A binder at this site has to cover greasy side chains on an exposed loop while accommodating the positive and negative charges around them. Burying hydrocarbon is favorable, but a polar group stripped of water needs a new partner. The target is an anti-sigma factor antagonist from Desulfovibrionaceae, and the binder is a nanobody. All structures and binding changes here are computed, and none has been checked by experiment.

Target sequence: MELIVTTTGPVTVLKIDGRLDSGSSKELEDKVMGVVTGGATKVVMDFGGVDYINSSGLRVLLMAFQHLKRGGGMLHLCDIKDYMREVFEISGYNELFPIFPDQAQAVAGFKG

Starting nanobody: EVQLVESGGGLVQAGGSLRLSCVASGIDISGKQMAWYRQPPGNERDWVATILGDYIAYADSVKGRFTVSRDNAKNTLYLQMNSLEPEDTATYYCWDQRRRIWGQGTLVTVSS

Folding the sequences together gives this model.
Amino acid sequence: MELIVTTTGPVTVLKIDGRLDSGSSKELEDKVMGVVTGGATKVVMDFGGVDYINSSGLRVLLMAFQHLKRGGGMLHLCDIKDYMREVFEISGYNELFPIFPDQAQAVAGFKG
Amino acid sequence: EVQLVESGGGLVQAGGSLRLSCVASGIDISGKQMAWYRQPPGNERDWVATILGDYIAYADSVKGRFTVSRDNAKNTLYLQMNSLEPEDTATYYCWDQRRRIWGQGTLVTVSS
Repeated sequence: MELIVTTTGPVTVLKIDGRLDSGSSKELEDKVMGVVTGGATKVVMDFGGVDYINSSGLRVLLMAFQHLKRGGGMLHLCDIKDYMREVFEISGYNELFPIFPDQAQAVAGFKG
Repeated sequence: EVQLVESGGGLVQAGGSLRLSCVASGIDISGKQMAWYRQPPGNERDWVATILGDYIAYADSVKGRFTVSRDNAKNTLYLQMNSLEPEDTATYYCWDQRRRIWGQGTLVTVSS
């Protein structure tokens, strides 16, 4: 799993590449929680390079969302591949996280 | 059959207001992620606004002028457009995120 962290104004973008299984989900958790405890409140997670996600990966998203919400922020998701969408629907997570078609729209959704 | 039907478009002078409606049938949109898009003549479809539960995000170009709302009892999404400008001329589309369904669109023409 590869993770690229960038900043666009007040928005932190986490571009994830690879698989989110039990091992890589721990790595993601450490990085994401470092970002949100470091003060980021407007976070985008880009799933364009994500081919697989299990319950461990989904739990990391929930943890990040809960932390951001408590601090008055929000988590936006983007670039979820068509065959991955059912995973988010079955979990009910598509009802918690605003989902955008691409990174540009997910970032723009924070502006204002 | 699942349908989204937009209405309320028309010809309006610059500075004017319009309220668009998107009536959903065959699905319950209460609390679900919905969006408004617009397609200016001869251009690509642009994101306008997204709603998920009580969370609403707007494109910069419409922020402060457009307001999204939802009437769960009527299964209807609204777009209140104020201070319209000629650049707002477009066909406006309602979008259901989960099922990736577009409405047929309603044309808004803003004359100077």

Numbering runs sequentially along each chain, without an antibody scheme. Every mutation is in the binder, and each mutant is made from and compared with the best design so far.

Q: Binder Gln33 in CDR1 lies against target Pro98 and Ile99, hydrogen-bonding to the Ile99 backbone. Binder Tyr55 in CDR2 rests on target Met74, His76 and Pro98, hydrogen-bonding to His76. Before ordering Gln33Asn + Tyr55Phe, should we expect better or worse binding?

A: Worse; predicted binding drops sharply, and no reliable complex emerges. Asparagine has a shorter reach and phenylalanine lacks the hydroxyl, so either may cost a hydrogen bond.

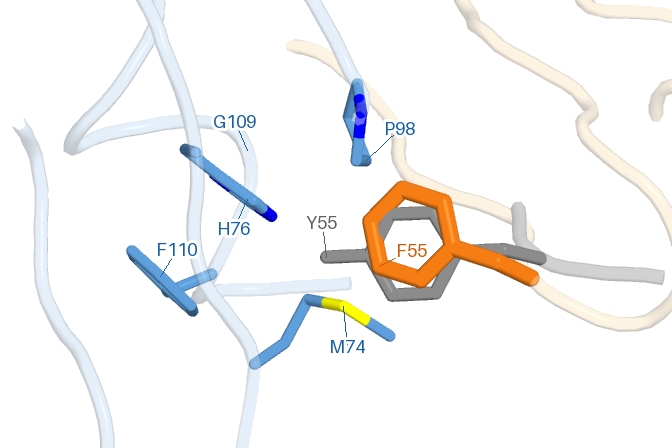
Tyr55Phe near target Met74, His76 and Pro98, with the old side chain gray, the new one orange and target residues blue. Here and below, any dashes link polar atoms that lie close in one sampled model; the text goes by what most predictions agree on, which may be fewer bonds.

Q: Binder Tyr58 in CDR2 grazes target Ala108 and Lys111. Binder Gln97 in CDR3 touches target Ile99 and makes a backbone hydrogen bond with Arg85. Would Tyr58Lys + Gln97Asp change predicted binding?

A: Yes, it is predicted to be stronger, and both mutations carry forward. Asp97 forms a salt bridge with target Arg85, while Lys58 only brushes target Ala108 and Gly112. The charge pair is a plausible cause, though the mutations are not separated.

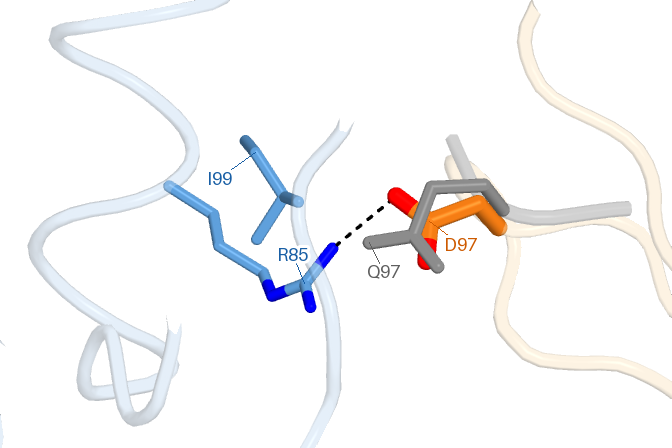
Gln97Asp beside target Arg85 and Ile99.

Q: In CDR2, binder Leu52 sits against target Glu95, Phe97 and Pro98, and binder Ala57 against target Gly109. True or false: Leu52Ile + Ala57Ser strengthens modelled binding.

A: False; modelled binding weakens, and the binder's placement is uncertain. Isoleucine's shape may fit poorly, or serine may bring an unpartnered hydroxyl into a close contact.

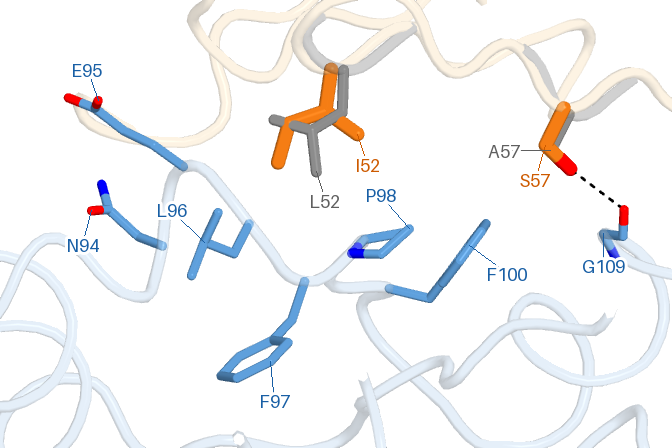
Leu52Ile + Ala57Ser with target Glu95, Phe97, Pro98 and Gly109.

Q: Binder Thr50 in CDR2 skims target Phe100. Binder Arg100 in CDR3 forms a salt bridge with target Asp82 but also lies against the like-charged Arg85. Would you keep Thr50Ser + Arg100Val or drop it?

A: Drop it; predicted binding suffers badly, with no dependable docking. Valine may be ill suited to these charged surroundings, or threonine's methyl may help support CDR2.

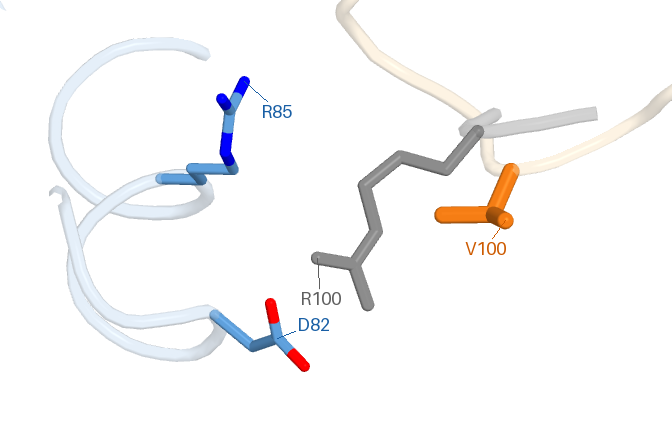
Arg100Val beside target Asp82 and Arg85.

Q: Binder Ala57 contacts target Gly109, and binder Arg98 in CDR3 lightly touches target Glu89 and Asn94. Predict the direction in which Ala57Gly + Arg98Glu shifts affinity.

A: Downward; computed affinity falls a long way, and the model settles on no clear arrangement. Glycine gives up a methyl and loosens the backbone, while glutamate may be repelled by target Glu89. Either could be responsible.

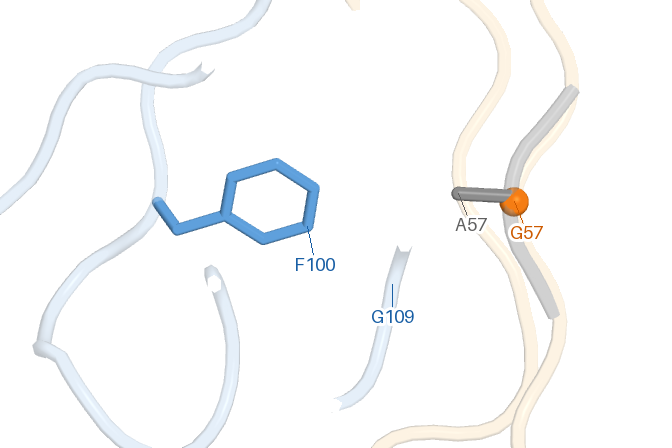
Ala57Gly near target Phe100 and Gly109, with the mutant laid onto the earlier design's pose.

Q: Binder Tyr55 hydrogen-bonds to target His76, and binder Asp97 pairs with target Arg85. Say whether Tyr55Phe + Asp97Asn raises predicted binding.

A: It doesn't; it lowers it greatly, leaving no trustworthy structure. Each replacement keeps roughly the old shape but removes a hydroxyl or a charge, which suggests that shape alone is insufficient in at least one of these places.

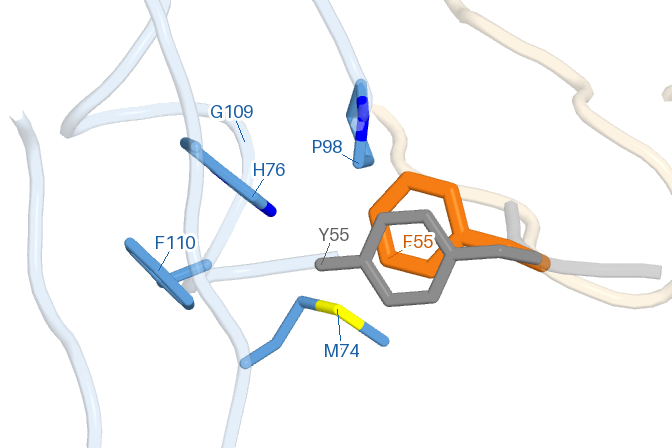
Tyr55Phe with target Met74, His76 and Pro98.

Q: Binder Tyr55 lays its ring on target Met74, His76 and Pro98, besides hydrogen-bonding to His76. If we order Tyr55Phe alone, should we expect better or worse binding?

A: Worse; predicted binding drops steeply, again without a credible complex. This isolates the hydroxyl, whose bond to target His76 probably anchors the ring. Its loss could also account for the earlier mutants containing Phe55.

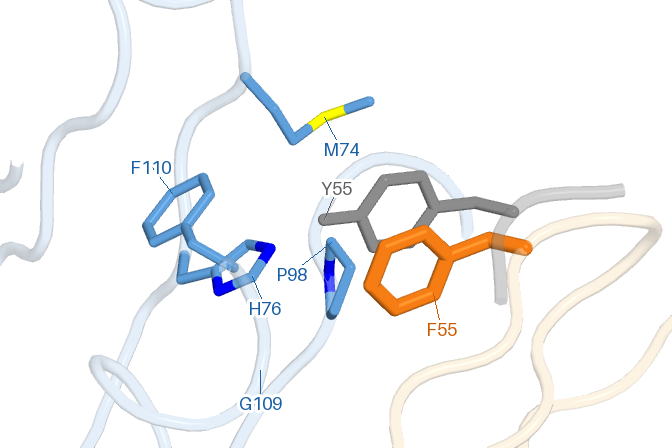
Tyr55Phe among target Met74, His76, Pro98, Gly109 and Phe110.

Q: Binder Leu52 meets target Glu95, Phe97 and Pro98. Would Leu52Val make any difference to modelled binding?

A: Yes, modelled binding is much stronger, and Val52 is retained. It keeps those contacts and adds target Leu96, while binder Arg98 now rests against target Glu89. The shorter side chain probably seats more comfortably against this stretch. Branching near the backbone seems an incomplete explanation, since isoleucine shares it and fared worse, albeit alongside another mutation.

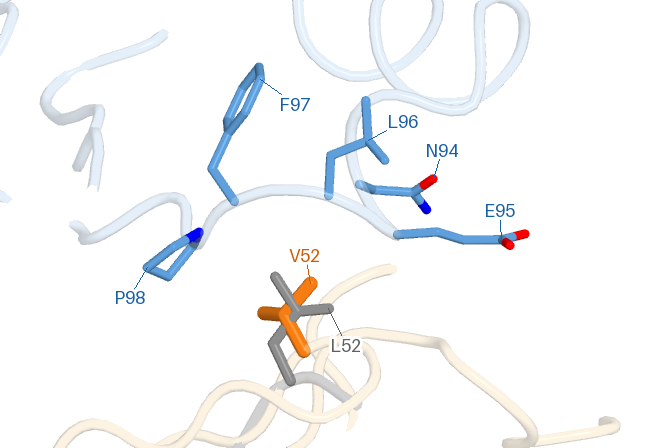
Leu52Val against target Glu95, Leu96, Phe97 and Pro98.

Q: Binder Tyr55 still spans target Met74, His76 and Pro98, with its hydrogen bond to His76. True or false: Tyr55Glu strengthens predicted binding.

A: False; predicted binding gets far weaker. Glu55 touches target His76 and Pro98 but loses Met74 and the hydrogen bond. The binder shifts, gaining hydrogen bonds from its Trp47 and Thr50 to target Gln105. However, its Trp47 leaves target Phe100 and Gly109, and its Lys32 no longer lies against target Glu95. The position seems to need ring and hydroxyl together.

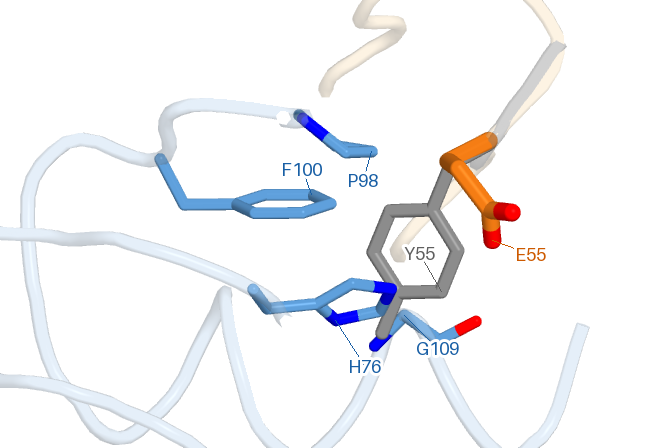
Tyr55Glu near target His76 and Pro98, with the old binder laid onto the new pose.

Q: Binder Ala59 in CDR2 just reaches target Gly112, and binder Arg100 pairs with target Asp82 while close to Arg85. Would you keep Ala59Pro + Arg100Asn or drop it?

A: Keep it; predicted binding improves, so both mutations carry forward. Pro59 brushes target Ala108 and Gly112, Asn100 has no lasting target contact, and binder Gln33 gains a backbone-to-backbone hydrogen bond with target Asn94. Proline may stiffen the chain, or asparagine may relieve repulsion from target Arg85 while staying polar, unlike the earlier valine. The salt bridge to target Asp82 appears dispensable.

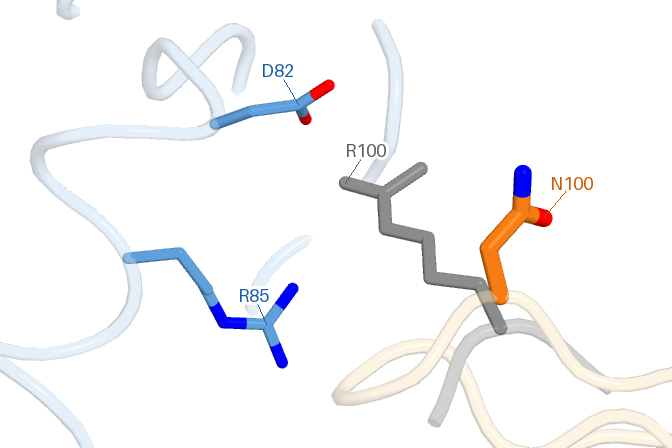
Arg100Asn with target Asp82 and Arg85.

Q: Binder Tyr55 is hydrogen-bonded to target His76, and binder Ala57 abuts target Gly109. Which way would you predict Tyr55Phe + Ala57Leu moves affinity?

A: Downward; expected affinity drops heavily, and no convincing pose is found. Leucine may crowd target Gly109, but Tyr55Phe is damaging by itself, so little can be concluded about position 57.

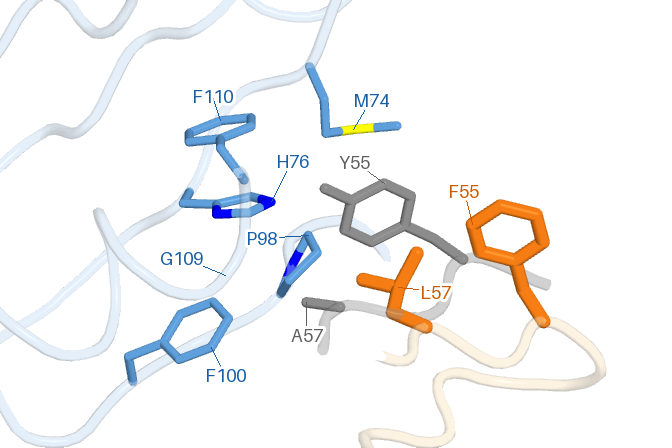
Tyr55Phe + Ala57Leu with target Met74, His76, Pro98 and Gly109.

Q: Binder Lys58 now makes a backbone-to-backbone hydrogen bond with target Gly112, and binder Pro59 grazes target Ala108 and Gly112. Say whether Lys58Arg + Pro59Ala raises computed binding.

A: It doesn't; it lowers it. Arg58 preserves the hydrogen bond, but Ala59 reaches only target Gly112, and binder Trp47 loses its contact with target Ala108. Proline may help position this segment, though arginine's bulk could also be the cause.

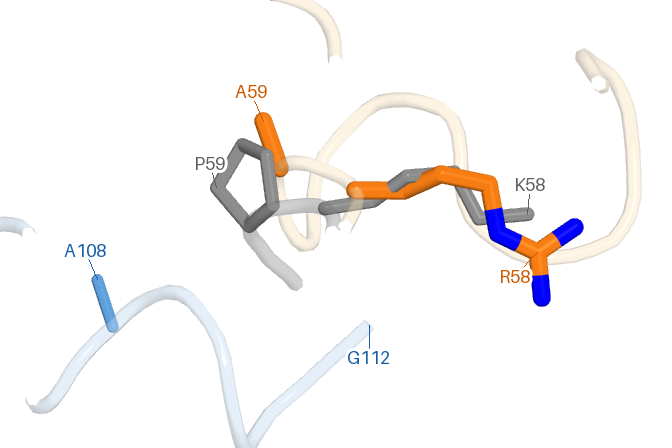
Lys58Arg + Pro59Ala beside target Ala108 and Gly112.

Q: Binder Val52 nestles against target Glu95 through Pro98, and binder Asp97 holds its salt bridge to target Arg85. Would an order for Val52Tyr + Asp97Ser be expected to give a better or worse binder?

A: Worse; predicted binding falls markedly, and the complex cannot be modelled with confidence. Tyrosine is probably too large where valine fits, and serine cannot supply the charge. Their separate effects are unknown.

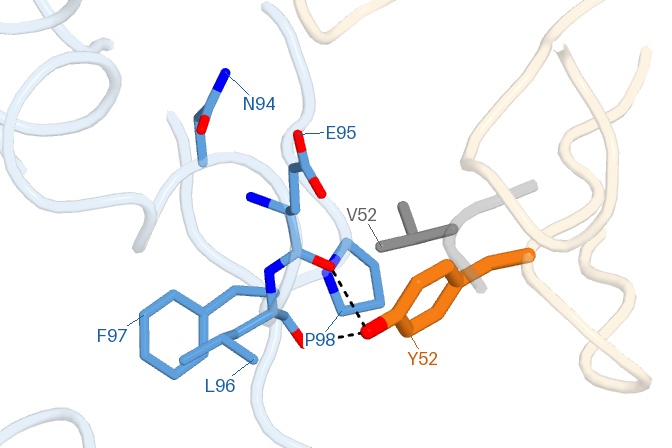
Val52Tyr against target Glu95, Leu96, Phe97 and Pro98.

Q: Binder Lys58 bonds through its backbone to that of target Gly112. Would Lys58Tyr, which restores the starting residue, alter predicted binding?

A: Yes, it is predicted to be much weaker. Tyr58 loses the bond and merely skims target Ala108, Gly109 and Lys111. The backbone bond between binder Gln33 and target Asn94 also goes, as does packing of binder Lys32 on target Glu95 and binder Lys63 on target Gly112. Lysine may let the backbone settle at the end of the target chain, perhaps helped by its positive charge.

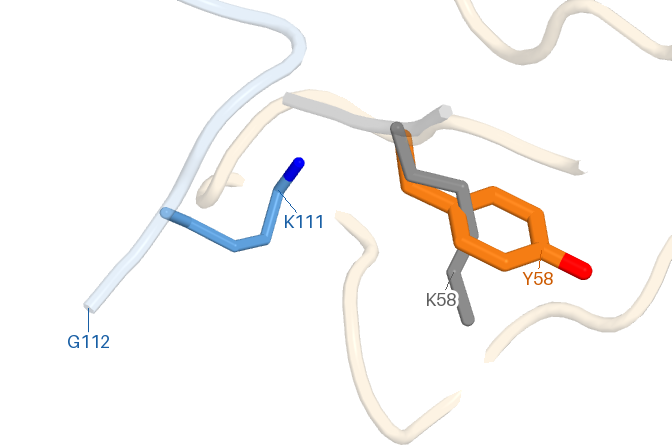
Lys58Tyr near target Lys111 and Gly112.

Q: Binder Lys32 in CDR1 lies along target Glu95 and forms a salt bridge with it, while binder Lys58 bonds to target Gly112. True or false: Lys32Leu + Lys58Leu strengthens modelled binding.

A: False; modelled binding is far weaker. Leu32 still touches target Glu95 but cannot pair with its charge, and Leu58 trades the backbone bond for glancing contacts. Binder Asp60 picks up target Lys111 and Gly112, but binder Gln33 loses target Asn94 and Pro98, and binder Val52 loses target Leu96. Either lysine, or both, may help hold the interface in register.

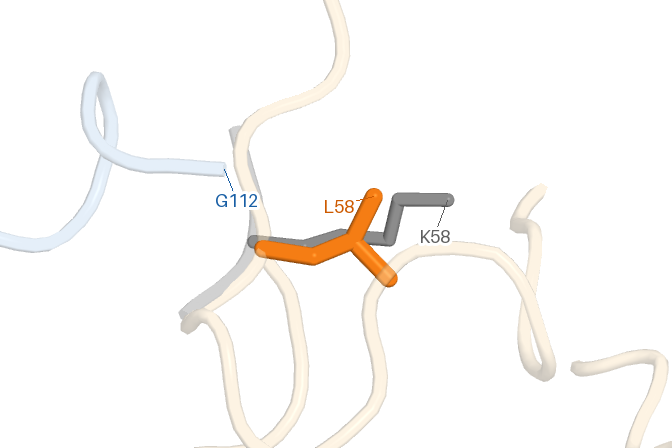
Lys58Leu beside target Gly112.

Q: Binder Gln33 hydrogen-bonds to the backbones of target Asn94 and Ile99 and touches Pro98. Binder Tyr55 covers target Met74, His76 and Pro98. Would you keep Gln33His + Tyr55Arg or drop it?

A: Drop it; predicted binding suffers severely, and the binder has no well-defined position. Histidine may miss glutamine's hydrogen-bond geometry, and arginine lacks the phenol ring that position 55 seems to favor. The two effects cannot be separated.

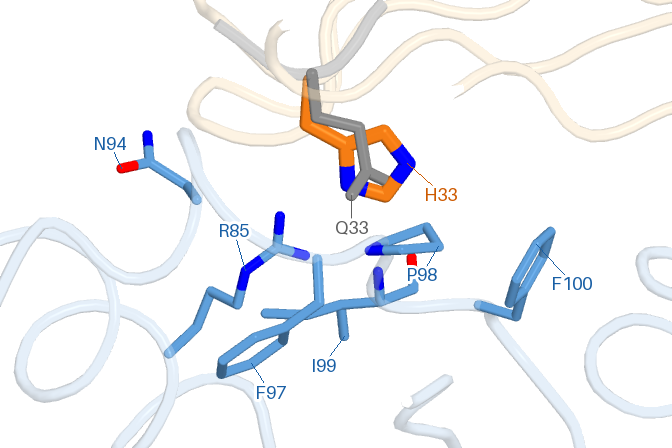
Gln33His near target Asn94, Pro98 and Ile99, with the mutant laid onto the earlier design's pose.

The best design overall carries Leu52Val + Tyr58Lys + Ala59Pro + Gln97Asp + Arg100Asn. It is predicted to bind far better than the start, with a confidently modelled interface.

Final nanobody: EVQLVESGGGLVQAGGSLRLSCVASGIDISGKQMAWYRQPPGNERDWVATIVGDYIAKPDSVKGRFTVSRDNAKNTLYLQMNSLEPEDTATYYCWDDRRNIWGQGTLVTVSS

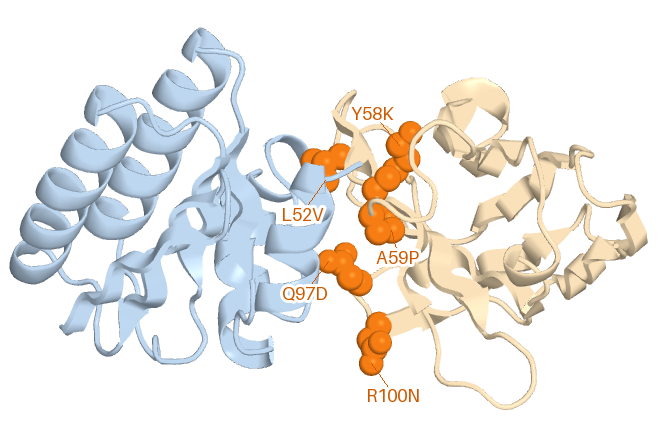
The whole final complex, with the target pale blue, the binder pale orange and side chains that differ from the start as orange spheres.

The predictions favor close coverage of the target loop around Pro98, secured by well-placed polar groups. Single mutations give the clearest support to three binder residues: Tyr55, with its ring on target Pro98 and its hydroxyl toward His76; a compact hydrophobic Val52 against target Glu95 through Pro98; and Lys58 beside target Gly112.

Paired mutations lend weaker support to an acid at binder position 97 facing target Arg85, and to positive charges at binder positions 32 and 98 near target Glu95 and Glu89. They are also consistent with binder Gln33 bonding to the target backbone, a small Ala57 against target Gly109, Pro59, and a neutral polar residue at binder position 100. Framework Trp47 and Tyr37 of the binder cover target Phe100 and hydrogen-bond to target Gln105, respectively, but neither is tested.

The predictions argue against replacing binder Tyr55, even with phenylalanine, and against tyrosine at position 58. More tentatively, they disfavor bulk at binder position 52 and stripping away the charges that meet target Arg85 and Glu95.